Side-chain preferences of a minibinder against a halobacterial DUF192 protein

The starting design was a 68-residue minibinder that laid an N-terminal loop and two helices against its target, a DUF192 domain-containing protein from Halobacteria.

Target sequence: MYPLDDTPFVHVEHRRNGTARTLASDVEVADGFLSKSLGLMFRRKIRDDYGLVFEFDSPDRRSLHMMFVPFPIDALWLVGEEVTKKKRLRGWVGIGFGLADRIVELPAGAADDVERGDTVRLVE

Starting binder sequence: GVFQFPGAHDTEEQEDELEPYFAKLAKKMQKIKIENNITSAKGLADFYLYFADELKKLVREFLAEQAQ

Folding the sequences together gives this model.
């Protein structure tokens, strides 16, 4: 059964020290094996307000590669809402590992102010 | 995309050690794709399967070296 295309509007919010900001307002969620395996592969670009969110059933070590992704991204590994890792991944050649039950992939630069331990969440 | 990297490897040092090997593989794969003009749906699917297998080999070899 296909997901309905009436998914609620969600955005990615970053919070630190009581200050909140939006990291992405055009959010896609990847919660299946194939969608997570593909990720951003074969896309030429993503919009400045785009975010791809990978959902997993439980925290575990999660690994990313950038093969066939020709642009850099900012990747966030999350356990719950807490940032466990942030890494700028180079196009084509980047890799990264982190503990996560959720991963957020953003345009390079979008997570410049995000630090380990900060709160990042999906809000409606 | 997401891939499986077996073992409990949480250190940035191991990540840094693996990145050059992945970069070499990625450049090899880019070269193969371009030189063979792989653009059809069938060709890309076969190419991805080849890449996935090469990545598994790279990870296994890296982990074997770490265990020595």
């Amino acid at each position: 059964m296909y997901p309905l295309d009436d998914t609620p509007f969600v955005h990615v919010e970053h919070r630190r020290n009581g200050t909140a900001r939006t990291l992405a307002s055009d959010v896609e969620v990847a919660d299946g094996f194939l969608s997570k395996s593909l990720g951003l592969m074969f896309r030429r670009k993503i919009r400045d307000d785009y975010g791809l969110v990978f959902e997993f059933d439980s925290p575990d070590r999660r690994s990313l590669h950038m093969m066939f992704v020709p642009f850099p991204i900012d990747a966030l590994w999350l356990v719950g809402e807490e940032v466990t890792k942030k890494k700028r991944l180079r196009g084509w050649v980047g890799i990264g590992f982190g503990l996560a039950d959720r991963i957020v992939e953003l345009p390079a630069g979008a997570a410049d102010d995000v630090e380990r331990g900060d709160t990042v969440r999906l809000v409606e | 995309g997401v891939f499986q990297f077996p073992g409990a490897h949480d250190t940035e040092e191991q990540e840094d050690e693996l990145e050059p090997y992945f970069a070499k593989l990625a450049k090899k794969m880019q070269k193969i794709k371009i030189e063979n003009n792989i653009t059809s749906a069938k060709g890309l699917a076969d190419f991805y399967l080849y890449f996935a297998d090469e990545l598994k080999k790279l990870v296994r070899e890296f982990l074997a070296e770490q265990a020595q």

The binder's first three residues formed backbone hydrogen bonds with target His65, Lys36 and Ser63. Helix 1 presented glutamates to target Lys85, Lys87 and Arg116, then ran across the target's hydrophobic Ile95, Val93 and Met67. Helix 2 reached target Met41, His65, Met67 and Phe68.

All structures, gains, losses and neutral effects described here were computed rather than measured. Each trial was compared with the parent, the best design up to that point.

1. F3H altered a binder loop residue that lay against target Ser63, Leu64, His65 and Phe97. The variant was predicted to bind less avidly than the parent. It could not be placed reliably, perhaps because the smaller, more polar ring filled this site poorly.

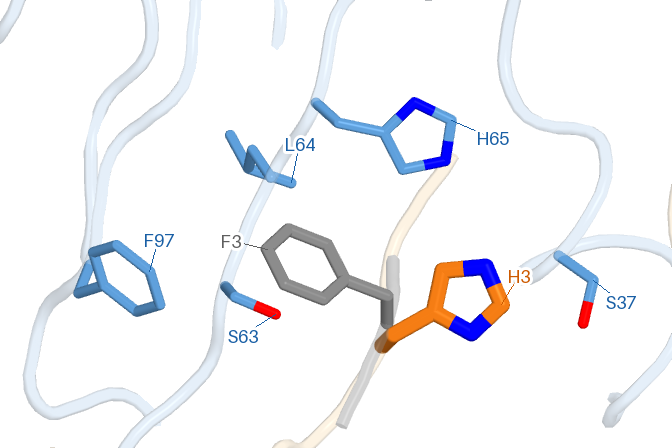
F3H, with the old side chain in gray, the new in orange, and target residues including Ser63, His65 and Phe97 in blue. These views use one predicted model apiece and draw its polar contacts as dashes; the description keeps to bonds found in a majority of the models.

2. H9N changed a binder loop residue that grazed target Arg61, and F51I a helix 2 residue resting on target His65 and Met67. According to the structural model, the pair left binding essentially unaffected, and it was not kept. Binder Asn9 had no stable partner, while Ile51 met target Phe68. Packing gained and lost along helix 1 may have balanced.

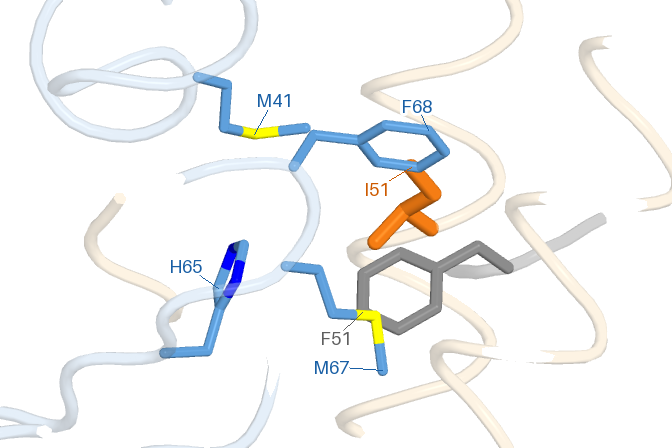
F51I beside target Met41, His65, Met67 and Phe68.

3. F5I replaced a binder loop ring touching target Arg61 and Phe97, while E19K reversed a helix 1 charge paired with target Lys87. Recognition of the target was expected to deteriorate. No dependable pose emerged. Lost aromatic packing or repulsion between lysines could each have contributed.

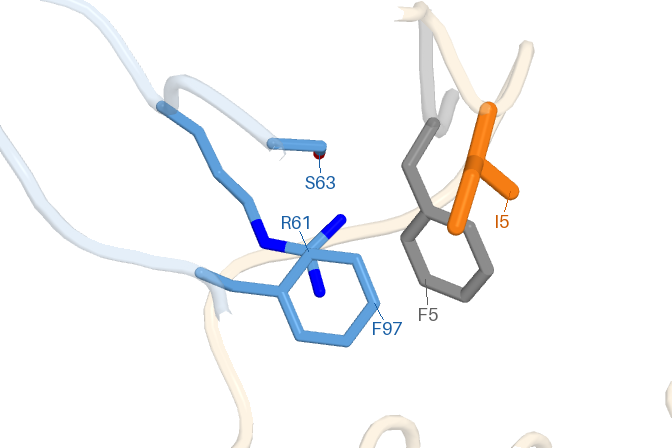
F5I beside target Arg61, Ser63 and Phe97.

4. F3K and L18K replaced binder residues in the loop and helix 1 that both touched target Phe97, the latter also meeting target Ile95. The modelled complex was far looser than the parent's. Its geometry was uncertain, but burying two charges on a largely nonpolar surface was probably costly.

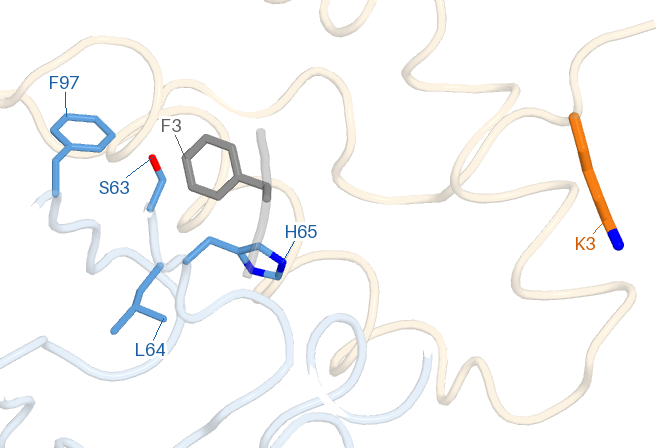
F3K laid onto the parent's pose, with target Ser63, Leu64, His65 and Phe97.

5. D10V changed a binder loop aspartate that only brushed target Arg61. Predicted binding improved, and this variant became the parent. Binder Val10 packed against target Phe97, plausibly extending the hydrophobic cover of that ring. Binder Asp16 also took over from Glu19 in a salt bridge to target Lys87.

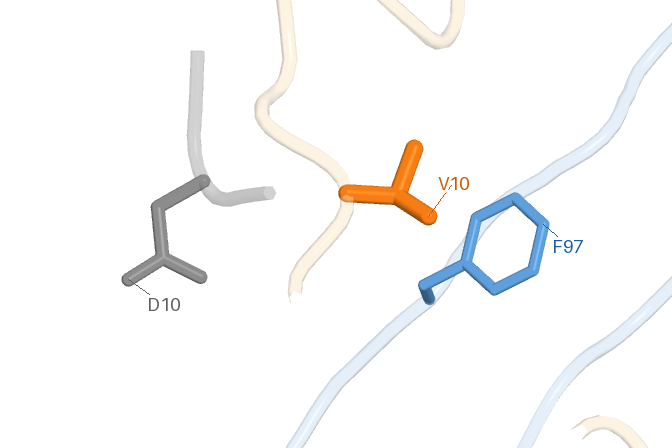
D10V beside target Phe97, with the old binder laid onto the new pose.

6. In binder helix 1, E12K altered a residue lying against target Lys85, and L25D one that scarcely reached target Met67. The variant was predicted to bind far less avidly than the parent. No reliable arrangement was found. A positive charge near lysine and a carboxylate near methionine were both plausible liabilities.

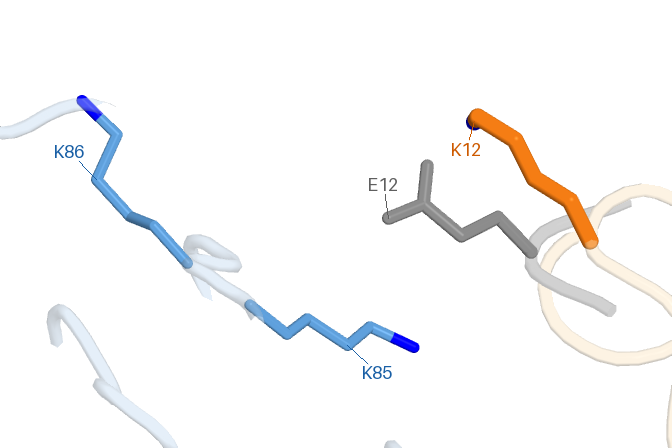
E12K beside target Lys85 and Lys86.

7. E15R replaced the binder's helix 1 glutamate that bridged target Lys85 and Lys87 and hydrogen-bonded to the backbone of target Phe97. In the structural model, binding decreased sharply. The binder had no well-defined position, probably because arginine brought bulk and positive charge between two lysines.

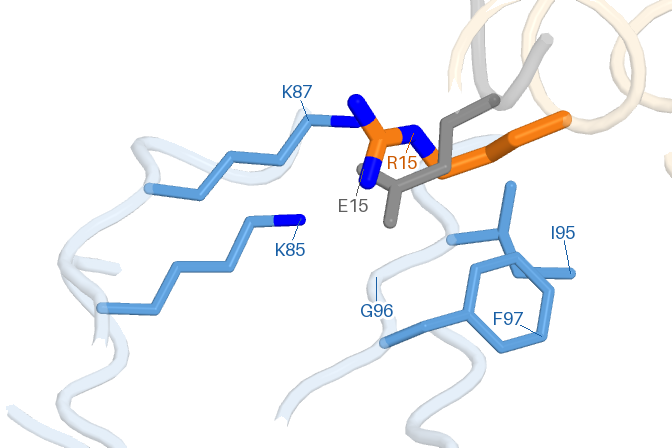
E15R among target Lys85, Lys87, Ile95, Gly96 and Phe97.

8. F51I, now alone, replaced the binder ring resting on target His65 and Met67. Recognition was expected to improve greatly, and the mutation was carried forward. Binder Ile51 contacted target Met67 and Phe68, while binder Leu44, Tyr48 and Leu49 gained contacts with target Phe42, Leu34 and Phe33, respectively. The smaller side chain apparently let helix 2 settle closer. The neutral result in trial 2 may have reflected the accompanying H9N or the absence of D10V.

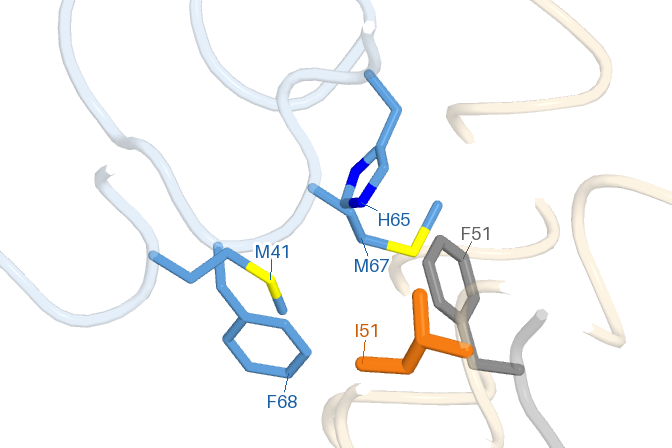
F51I with target Met41, His65, Met67 and Phe68.

9. E15P again changed the binder glutamate held by target Lys85, Lys87 and the Phe97 backbone. The computed complex was much looser than the parent's. It yielded no trustworthy pose. Proline could not supply those polar bonds and probably distorted helix 1 as well.

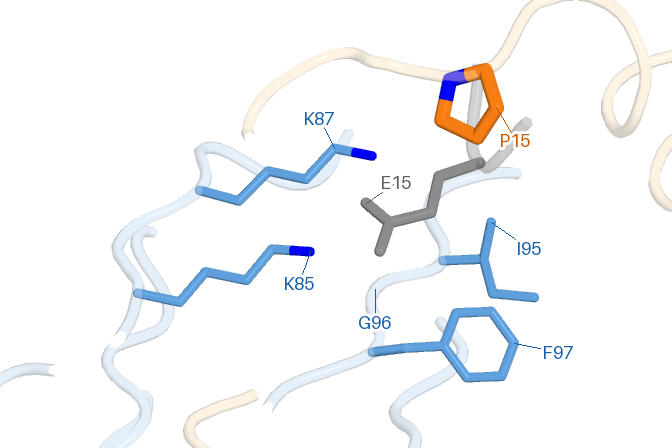
E15P laid onto the parent's pose, near target Lys85, Lys87 and Phe97.

10. G7Y added a ring at a binder loop position that skimmed target Arg61. Predicted binding persisted about unchanged, and the parent stood. Binder Tyr7 likewise only skimmed the arginine, suggesting that it found little surface to cover.

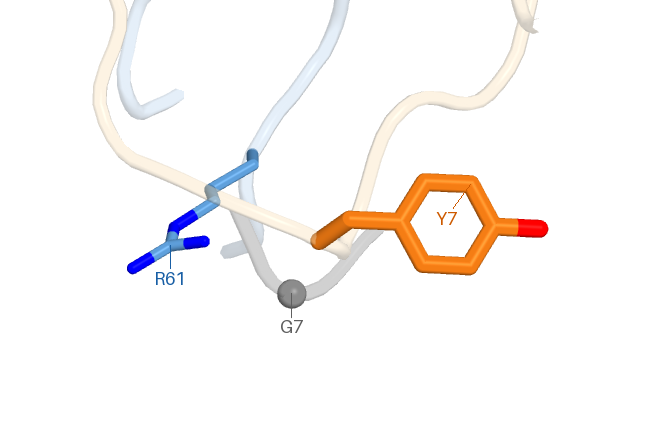
G7Y beside target Arg61.

11. E12W replaced the binder glutamate that touched target Lys85 and formed a salt bridge with target Arg116. The variant was expected to bind less avidly than the parent. Binder Trp12 lay against target Lys85 and Lys87, but this packing seemingly failed to repay the lost charge pair.

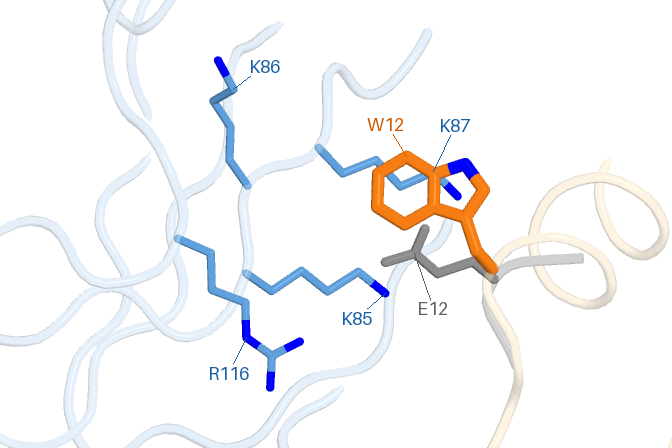
E12W among target Lys85, Lys86, Lys87 and Arg116.

12. E15I changed the binder glutamate bridging target Lys85 and Lys87, and Y48V a helix 2 tyrosine contacting target Leu34, Ser37, Leu38 and Met41. According to the model, binding was largely unaffected, and neither mutation was kept. Binder Ile15 retained packing against target Phe97, Val48 additionally reached target Phe42, and binder Glu12 paired with target Lys87. These contacts may have offset the lost polar bonds.

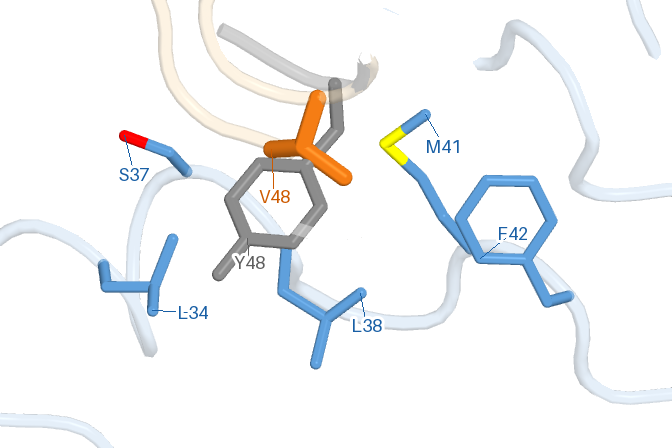
Y48V among target Leu34, Ser37, Leu38, Met41 and Phe42.

13. F22V shortened a binder helix 1 residue that touched target Ile95. Recognition was predicted to improve, and the variant became the parent. Binder Val22 met target Val93, and binder Leu55 now reached target Met67, suggesting that less bulk allowed a closer fit.

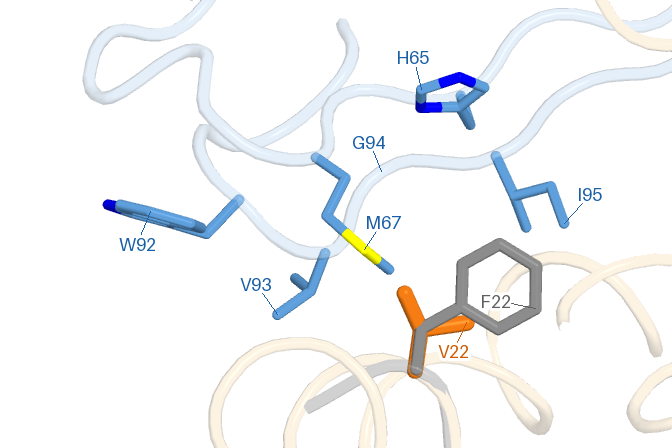
F22V near target His65, Met67, Val93 and Ile95.

14. E12D shortened the binder acid that contacted target Lys85 and Arg116. The modelled complex was about as tight as the parent's, and the mutation was not adopted. Binder Asp12 formed a salt bridge with target Lys85, so either acid seemed to suit this basic patch.

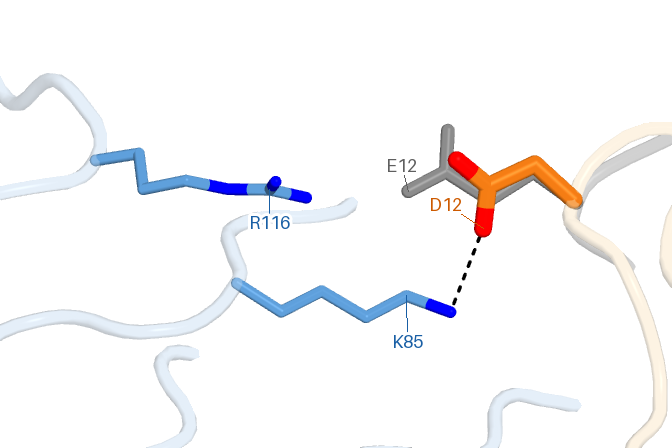
E12D beside target Lys85 and Arg116.

15. G1Y altered the binder's first residue, whose backbone bonded to target His65, and L25M a helix 1 residue against target Met67. Computed binding deteriorated. Binder Tyr1 kept its bond and added packing with target Ser37, Met41 and Phe54, while binder Met25 still touched target Met67. Binder Val2, however, lost its backbone bond and packing with target Lys36, a possible cause that could not be assigned to either mutation alone.

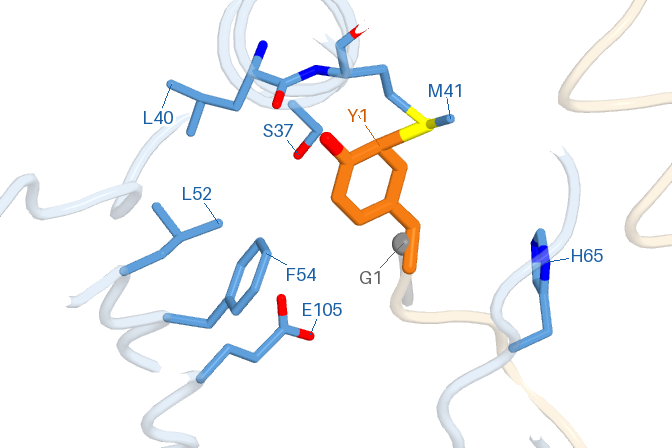
G1Y near target Ser37, Met41, Phe54 and His65.

16. L44Y changed a binder helix 2 leucine resting on target Phe42. The variant was predicted to bind about as avidly as the parent, which was retained. Binder Tyr44 met the same ring, which leucine apparently covered well enough.

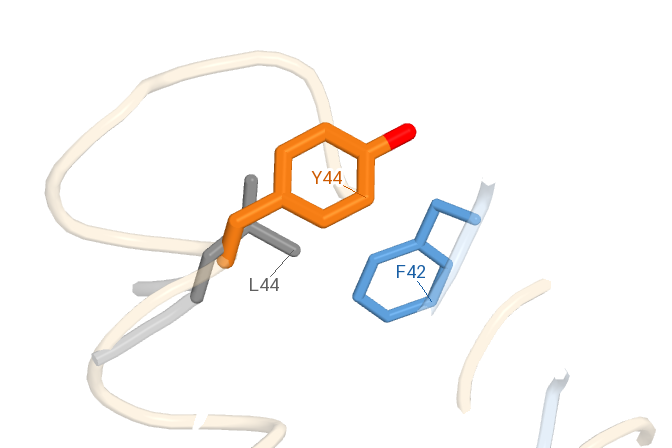
L44Y beside target Phe42.

17. E19I replaced a binder glutamate that by then paired with target Arg90 and touched target Val93. The model indicated essentially unaffected binding, so the parent remained. Binder Ile19 kept only the contact with target Val93, implying that the salt bridge added little or that nonpolar packing compensated.

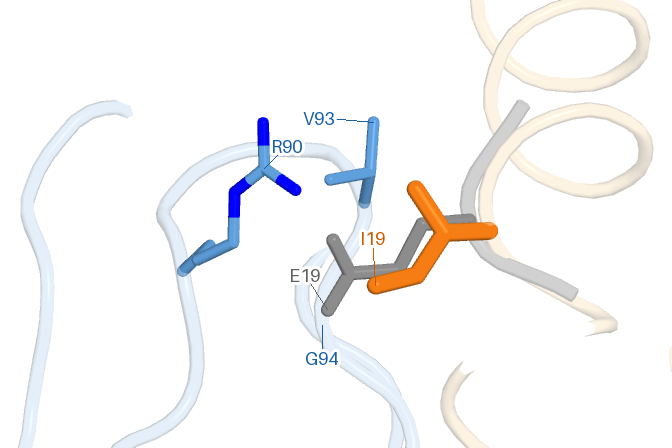
E19I beside target Arg90, Val93 and Gly94.

18. K33F changed a binder helix 1 lysine lying on target Phe42 and Phe68, and Y48A trimmed the binder tyrosine on target Leu38, Met41 and Phe42. Recognition was expected to improve, and both mutations were carried forward. Binder Phe33 touched the same two rings, while binder Ala48 retained target Leu38 and Met41. Aromatic packing, relief of crowding or both could have been responsible.

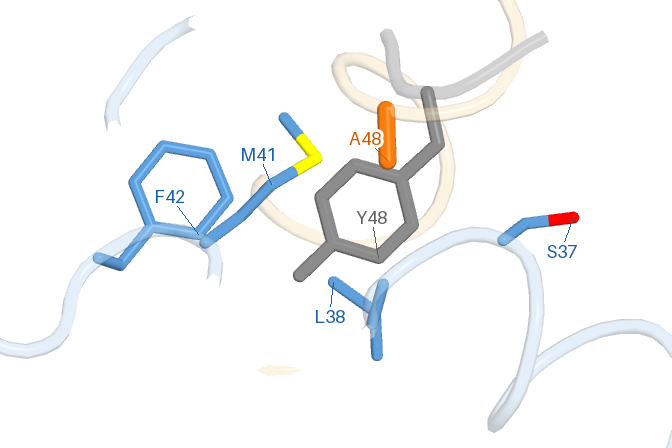
Y48A among target Ser37, Leu38, Met41 and Phe42.

19. F33N replaced the binder's new ring against target Phe42 and Phe68. Predicted binding stayed about the same, and the parent was kept. Binder Asn33 touched only target Phe68. The ring thus seemed dispensable, pointing indirectly to Y48A as the source of the preceding gain.

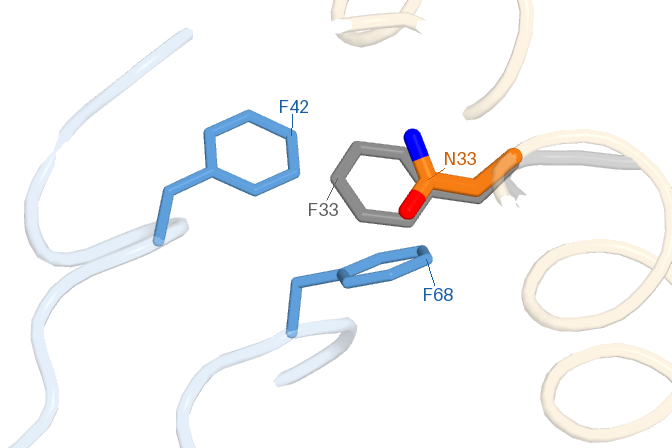
Binder mutation F33N beside target Phe42 and Phe68.

The best design overall came from trial 18 and carried D10V, F22V, K33F, Y48A and F51I. It was predicted to bind far better than the start, through a confidently modelled interface.

Final binder sequence: GVFQFPGAHVTEEQEDELEPYVAKLAKKMQKIFIENNITSAKGLADFALYIADELKKLVREFLAEQAQ

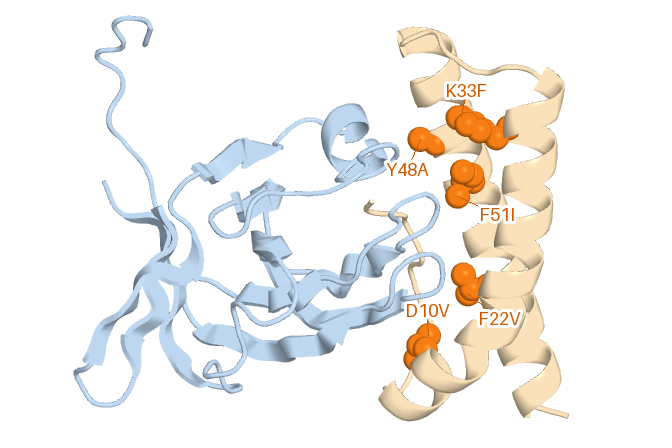
The final complex, with the target in pale blue, the binder in pale orange and side chains differing from the start as orange spheres.

Taken together, the predictions favored a binder loop that kept its backbone hydrogen bonds, with Phe3 and Val10 covering target Phe97 alongside Phe5. Facing the target's basic patch, they favored an acid at binder position 12 and glutamate at 15, although isoleucine at 15 was tolerated together with Y48V. Along the target's hydrophobic surface, they favored compact nonpolar binder residues over large rings: Val22 against target Val93, Ile51 against target Met67 and Phe68 and, less certainly, Ala48 against target Leu38 and Met41. Binder positions 7, 19, 33 and 44 each accepted an alternative. The changes to avoid in the binder were histidine at 3, tryptophan at 12, and arginine or proline at 15. On the weaker evidence of paired mutations, the predictions also disfavored charges at 3, 18 or 25, lysine at 12 or 19, and the combination of G1Y with L25M.